# Design review: a minibinder against 50S ribosomal protein L22

The target is 50S ribosomal protein L22 from Frankliniella fusca, possibly a single domain of it: MAYAFCDMQMLRGAKDEYVIKEFSLYSSQYDGSRGTTIFKPPYAETILTPEQRKRNTYISRHIHGLKWNSGTVPYEHLGDMIQDLLRDYNRIYVKGVEKLRLLLGYAPRTSWRTCV

The starting design is a 66-residue minibinder: MRVVEVPLDRLDEEIKSREELRNLFDVPDPDSDEPIIGILKDEPAVVDDLSISASGILRIEYHERN

Structure prediction before any mutation:
């Protein structure tokens, strides 16, 4: 049985949506294996207001160190990555309900059992 | 402060057998063959640090809110 522990780090977008910057996957099937992907932003930082950029600066500075313009992987690949996760594992663990809801939002047709 | 360590490839088994881990996670129907997503809870324990070593050991530092 394959298990995965995953985690995400986010910033906030122009419509107050979560923008995933980092997705980390730790598979039970690889000793010491770690998959970490840092995504380019889905749109230019200039679309954010100065107040929104200030909030993201706070999050970056105090929580995870990732900036709006960090990343190497195009944001449009995020959905496929989450679909691969949900296809490849039948047990996934996440830290907290907020990240669970975010994960489920990218895979609405998946019949996963959750506690929420 | 408390610390628990578990090999990631044994996490599902240890959640079932170790009360300390069972109390940290919320797992729907842990004996099911169906796909599930379990949660490392935010309460009543507050997770202070979470790391996975190169050898695949999950380490959780936590304290109980009080």
């Amino acid at each position: 049985m394959a298990y995965a522990f995953c985690d995400m780090q986010m910033l906030r977008g122009a419509k107050d949506e979560y923008v995933i910057k980092e997705f980390s996957l730790y598979s039970s099937q690889y000793d010491g294996s770690r998959g970490t992907t840092i995504f380019k932003p889905p749109y230019a930082e200039t679309i954010l207001t100065p107040e929104q950029r200030k909030r993201n600066t706070y999050i970056s500075r105090h929580i995870h160190g990732l900036k709006w313009n960090s990343g190497t992987v195009p944001y449009e690949h995020l959905g496929d990555m989450i679909q691969d996760l949900l296809r490849d594992y039948n047990r996934i663990y996440v830290k907290g309900v907020e990240k669970l809801r975010l994960l489920l939002g990218y895979a609405p047709r998946t019949s996963w059992r959750t506690c929420v | 402060m408390r610390v628990v360590e578990v090999p990631l490839d044994r996490l599902d088994e240890e959640i079932k057998s170790r009360e300390e881990l069972r109390n940290l996670f919320d797992v729907p129907d842990p004996d099911s063959d169906e796909p599930i997503i379990g949660i490392l809870k935010d309460e009543p324990a507050v997770v202070d640090d979470l790391s996975i070593s190169a050898s695949g050991i999950l380490r959780i530092e936590y304290h109980e809110r009080n």

In the starting model, binder residues 36 to 40 form a central strand that pairs with the target's backbone from Asn90 to Gly96. The binder loop leading into this strand meets target Trp112 to Cys115, while the binder's first helix and third strand cover an aromatic face made of target Tyr3, Phe5, Tyr26 and Tyr93.

All structures and outcomes here come from computational prediction, and none from an assay. Each trial is compared with the baseline, the best design up to that point.

## The central strand and its flanking loops

Trial 1 gives the binder alanine in place of Leu40 and asparagine in place of Asp42, and is predicted to be strongly deleterious. In the baseline, Leu40 rests against target Lys95 and makes backbone hydrogen bonds to Val94 and Gly96, while Asp42 only grazes Gly96. The variant cannot be placed reliably on the target. Losing leucine's bulk may loosen the strand's end, though either swap could be responsible.

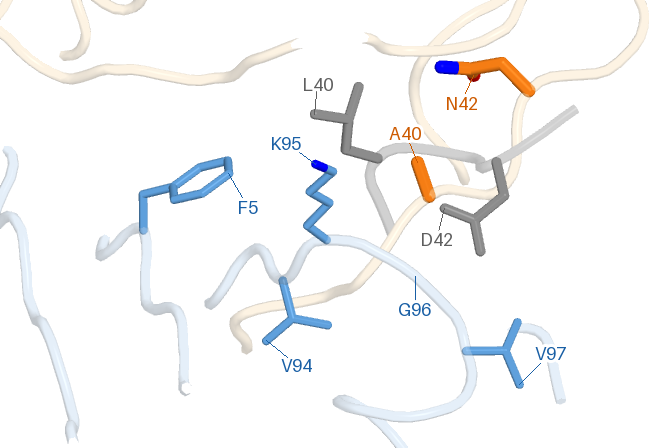
Alanine in place of Leu40 and asparagine in place of Asp42, overlaid on the baseline pose, with old side chains gray, new ones orange, and target Phe5 and Val94 to Val97 blue. These views use one predicted model apiece and draw its polar contacts as dashes; the text follows the consensus of the predictions, so the two can differ.

Trial 2, with asparagine in place of Asp33 and lysine in place of Ile39, is predicted to be deleterious. Binder position 33 stays marginal. Lys39 keeps isoleucine's contacts with target Gly96 and Leu100 and adds Val94 and Val97. It touches more of the target, but a charged side chain probably suits this nonpolar patch poorly.

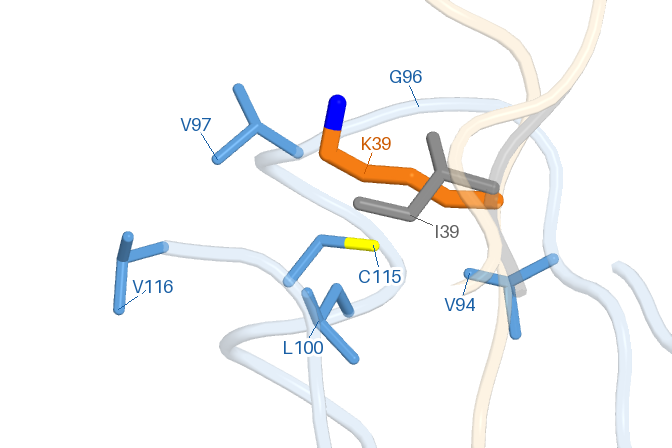
Lysine in place of Ile39, near target Val94, Gly96, Val97 and Leu100.

In trial 3, valine in place of Phe25 and lysine in place of Ile52 are together predicted to be deleterious. The smaller valine hardly reaches target Tyr93, which phenylalanine covers. Lys52 gives up isoleucine's contact with target Tyr26 and only brushes Ile63. Both swaps plausibly cost packing on the aromatic face, despite new contacts elsewhere.

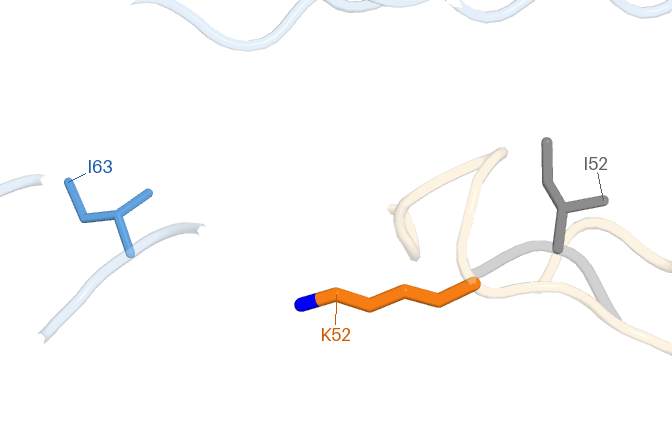
Lysine in place of Ile52, near target Ile63, with the old binder overlaid on the new pose.

Trial 4 puts threonine in place of Pro28, and the predicted effect is strongly deleterious. The proline lies against target Arg113, Thr114 and Cys115, and without it no dependable binding mode emerges. Its ring restricts the backbone, so it may both shape the loop and supply a contact surface.

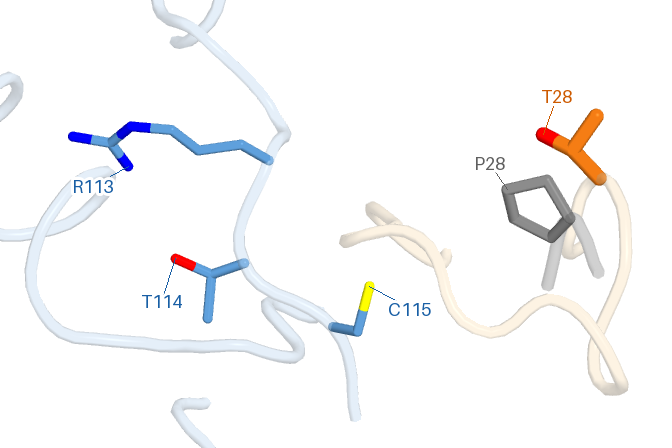
Threonine in place of Pro28, beside target Arg113, Thr114 and Cys115.

Trial 5 combines glutamate in place of Asp33 with valine in place of Asp42, a pair predicted to be strongly deleterious. Asp33 only skims target Asn90 and Arg91, as Asp42 does Gly96, yet the variant's placement becomes uncertain. Such light contacts do not explain the loss.

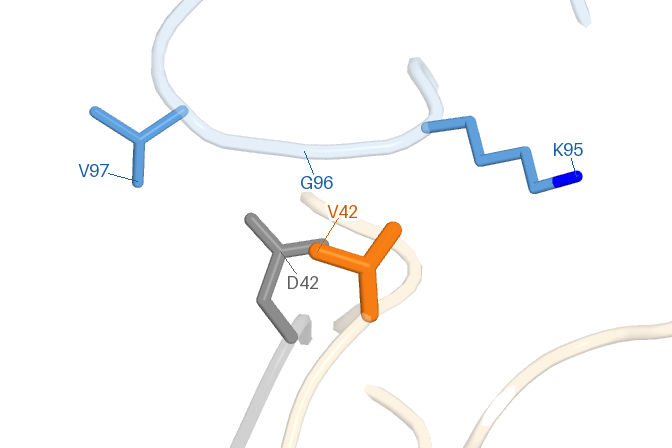
Valine in place of Asp42, near target Lys95, Gly96 and Val97.

## Loops at the rim

Threonine in place of Ser55, in trial 6, is predicted to be neutral. Neither residue holds a lasting contact with the target, which fits a conservative swap outside the interface. The baseline keeps serine.

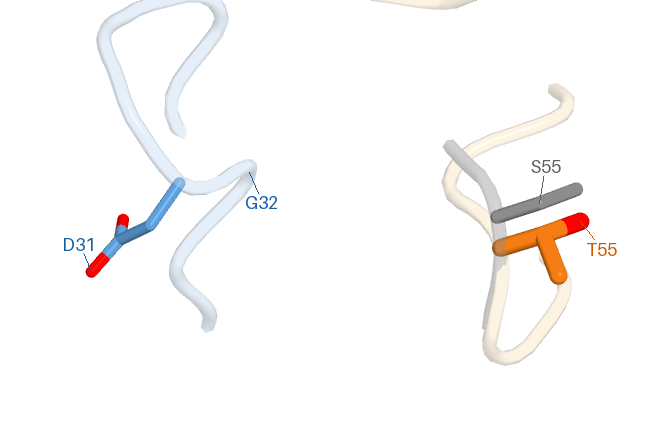
Threonine in place of Ser55, with target Asp31 and Gly32.

Trial 7 introduces histidine in place of Asp26 and is predicted to be deleterious. Both side chains lie against target Cys115, and binder Ile39 now reaches it too. The contacts offer no clear reason for the decline.

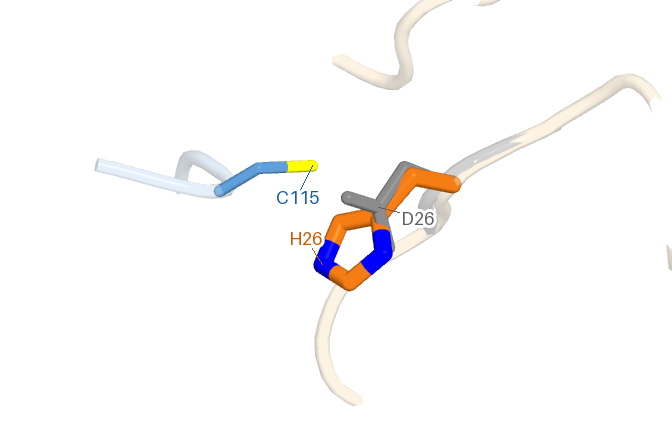
Histidine in place of Asp26, beside target Cys115.

With glutamate in place of Pro28, trial 8 is predicted to be strongly deleterious. Proline's fit against target Arg113 to Cys115 again gives way to an unreliable model. Since neutral threonine and charged glutamate fare alike, losing the proline is the likely cause.

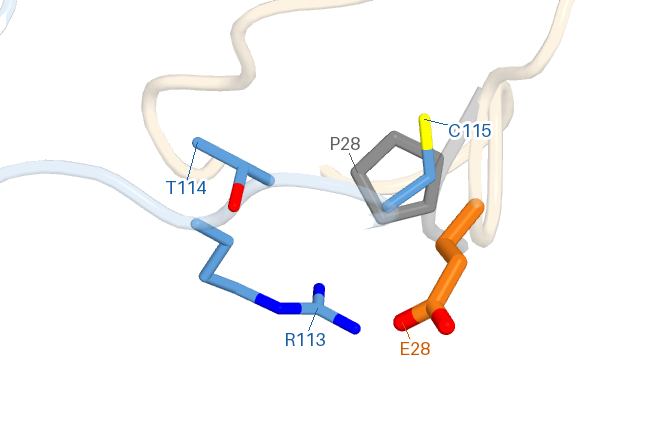
Glutamate in place of Pro28, beside target Arg113, Thr114 and Cys115.

For trial 9, alanine in place of Pro35, the predicted effect is deleterious. Alanine retains the contact with target Trp112 and the backbone hydrogen bond to Arg113, and also reaches Asn90. The cost may instead lie in greater flexibility just before the central strand.

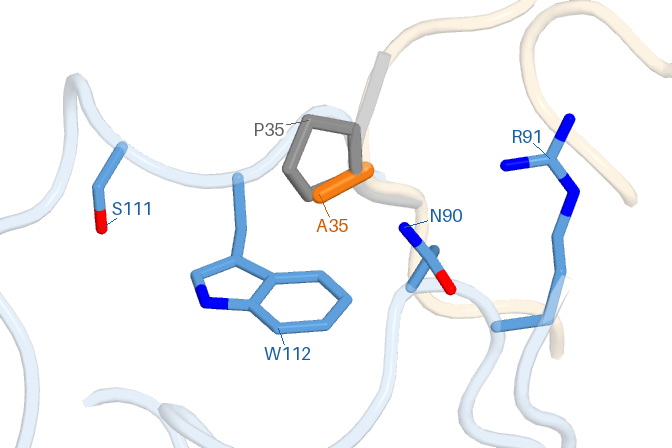
Alanine in place of Pro35, near target Asn90, Arg91, Ser111 and Trp112.

## Around target Arg91 and Cys115

Trial 10 puts threonine in place of Ile36 and is predicted to be beneficial. Backbone pairing with target Asn90 and Ile92 persists, and a hydrogen bond to Arg91 replaces simple packing. Binder Asp33 gains a backbone hydrogen bond to target Asn90, while binder Ser32 loses its own to Arg91. Threonine keeps the beta branching that suits a strand, and its hydroxyl probably fits these polar surroundings better. Thr36 joins the baseline.

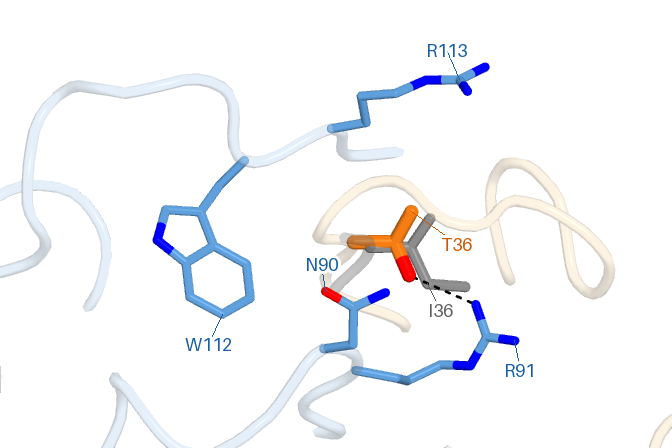
Threonine in place of Ile36, among target Asn90, Arg91, Trp112 and Arg113.

In trial 11, isoleucine in place of Thr36 and arginine in place of Lys41 are predicted to be deleterious. Binder position 36 returns from hydrogen bonding with target Arg91 to resting against it, and position 41 has no stable target contact either way. The result mirrors trial 10 and points to the reversion, although the arginine may contribute.

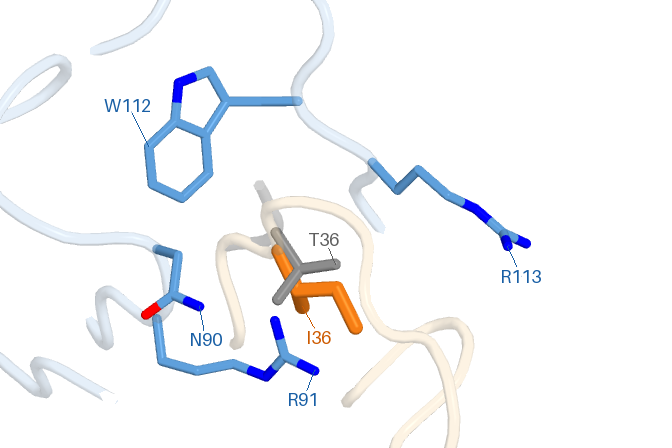
Isoleucine in place of Thr36, among target Asn90, Arg91, Trp112 and Arg113.

Trial 12 pairs isoleucine in place of Leu24 with phenylalanine in place of Asp26, and the combination is predicted to be beneficial. Binder position 24 stays off the interface, while Phe26 takes over the contact with target Cys115. Elsewhere, binder Leu8 and Leu11 gain packing against target Phe5, and target Tyr3 exchanges backbone hydrogen bonds with binder residues 8 to 10 for a hydrogen bond with Asp12. A nonpolar ring may suit the cysteine better than aspartate or histidine does, but neither swap is tested alone. Both are carried forward.

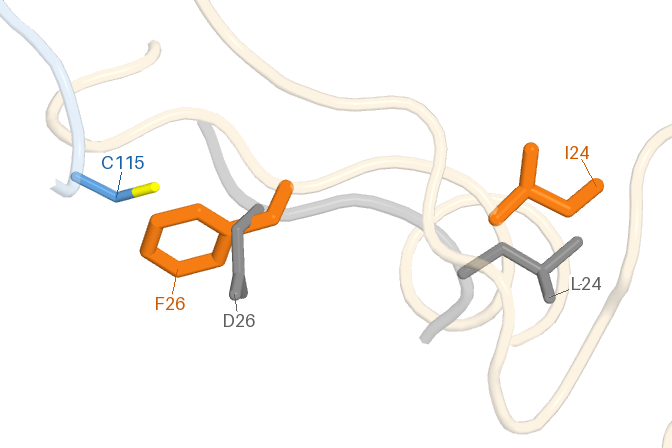
Phenylalanine in place of Asp26 and isoleucine in place of Leu24, with target Cys115.

Tyrosine in place of Pro35 and lysine in place of Ser51 make up trial 13, which is predicted to be strongly deleterious. In the baseline, Pro35 sits against target Trp112 and bonds to the Arg113 backbone, whereas Ser51 scarcely meets Tyr26. The variant yields no trustworthy complex. Trial 9 makes the proline the likelier cause, without clearing the lysine.

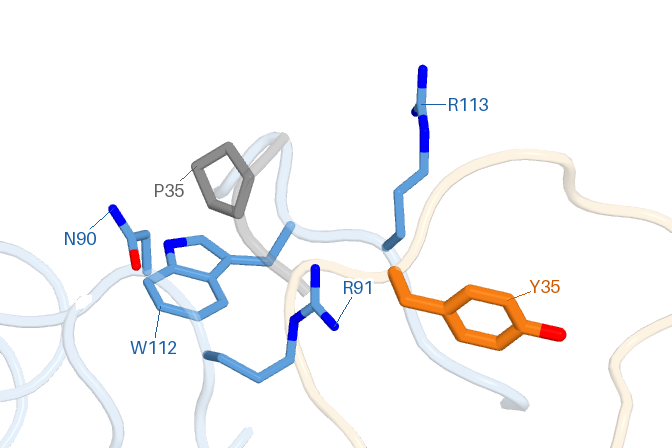
Tyrosine in place of Pro35, overlaid on the baseline pose near target Asn90, Arg91, Trp112 and Arg113.

## The aromatic face and the ends of the strand pairing

Trial 14 has tyrosine in place of Leu8 and serine in place of Glu34, with a strongly deleterious predicted effect. Leu8 nestles among target Tyr3, Phe5 and Ser28, and Glu34 forms a salt bridge with target Arg113. After the swaps, the binder's position is uncertain. Crowding by the larger ring, loss of the charge pair, or both could account for this.

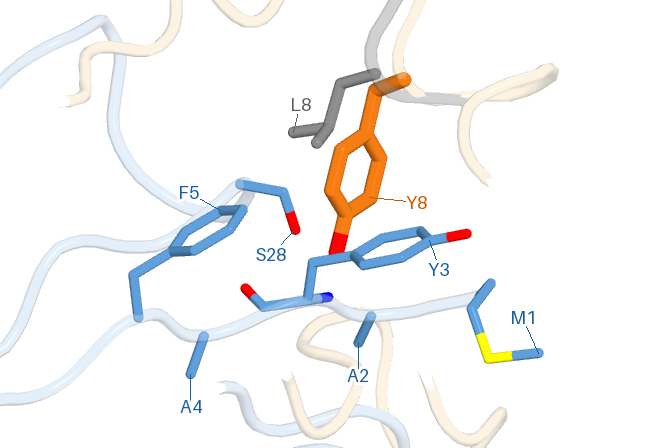
Tyrosine in place of Leu8, overlaid on the baseline pose near target Met1 to Phe5 and Ser28.

In trial 15, glutamine in place of Leu8 and valine in place of Ile15 are predicted to be strongly deleterious. No reliable arrangement is found. Binder Ile15 only grazes target Tyr93 in the baseline, so suspicion falls mainly on putting a polar amide where leucine meets target Tyr3 and Phe5.

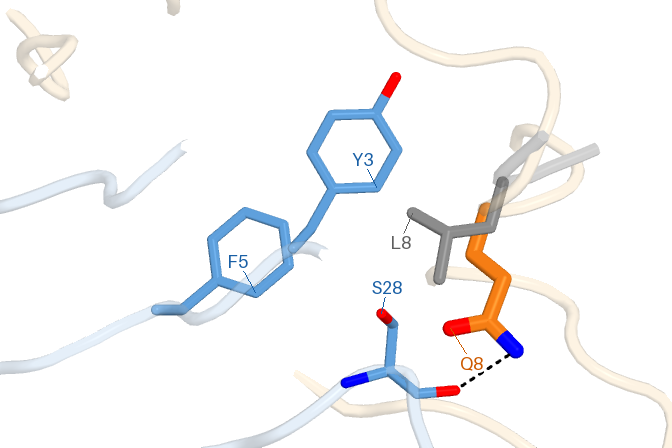
Glutamine in place of Leu8, near target Tyr3, Phe5 and Ser28.

Trial 16, isoleucine in place of Val47, is predicted to be strongly deleterious. Valine's backbone hydrogen bond to target Lys95 dwindles to a faint contact. Binder Leu40 now meets target Phe5 and Tyr93, while binder Leu11 loses Phe5 and Asp12 loses its hydrogen bond to Tyr93. A little extra bulk appears to shift packing across the interface.

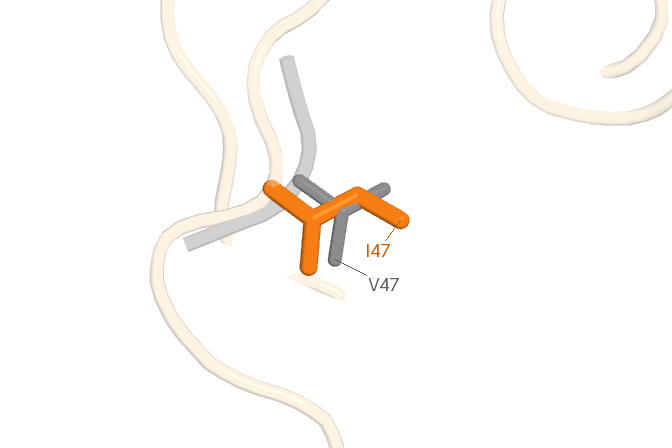
Isoleucine in place of Val47, with no target residue near enough to be drawn.

Trial 17 brings phenylalanine in place of Asp29 and asparagine in place of Thr36, and is predicted to be strongly deleterious. In this baseline, Asp29 lightly touches target Arg91, while Thr36 pairs with Asn90 and Ile92 and lies against Arg91 and Arg113. The variant has no dependable placement. Asparagine favors strands less than threonine or isoleucine, which may undermine the pairing, but the new ring could also disturb the loop.

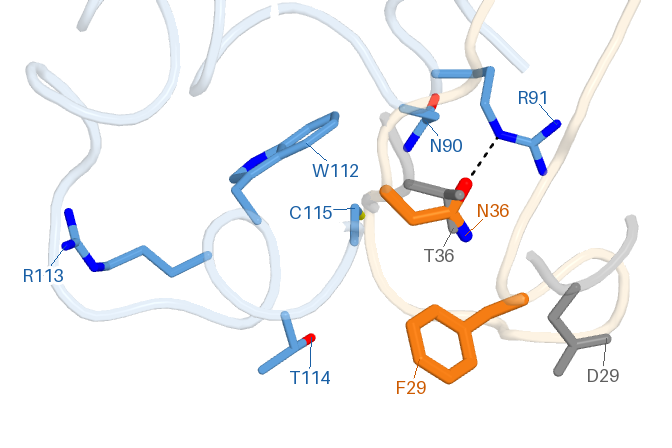
Asparagine in place of Thr36 and phenylalanine in place of Asp29, near target Asn90, Arg91 and Trp112 to Cys115.

## The whole interface

The best design comes from trial 12 and carries Ile24, Phe26 and Thr36: MRVVEVPLDRLDEEIKSREELRNIFFVPDPDSDEPTIGILKDEPAVVDDLSISASGILRIEYHERN

Together, its swaps are predicted to be strongly beneficial relative to the start, and its interface is modelled with confidence.

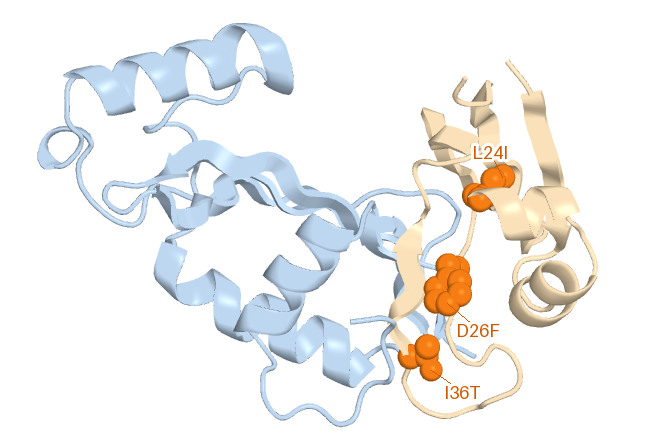
The final complex, with the target pale blue, the binder pale orange, and side chains that differ from the start as orange spheres.

The predictions favor a binder whose residues 36 to 40 pair with the target's backbone from Asn90 to Gly96. Threonine is preferred at position 36, although its hydrogen bond to target Arg91 is absent from the final model. Nonpolar Ile37 and Ile39 cover target Leu100, and Leu40 lies along target Lys95. In the preceding loop, the favored design has prolines at 28 and 35, an acidic Glu34 facing target Arg113, and Phe26, introduced alongside Ile24, against target Cys115. On the aromatic face, it presents hydrophobic Leu8, Leu11, Phe25, Leu50 and Ile52, with Asp12 bonding to target Tyr3, Tyr93 and Arg91.

The predictions argue most directly against replacing either proline, enlarging Val47 to isoleucine, or placing histidine at 26. With less certainty, because the swaps come in pairs, they also disfavor lysine at 39 or 52, smaller side chains at 25 or 40, tyrosine or glutamine at 8, asparagine at 36, and the loss of Glu34 or Asp42.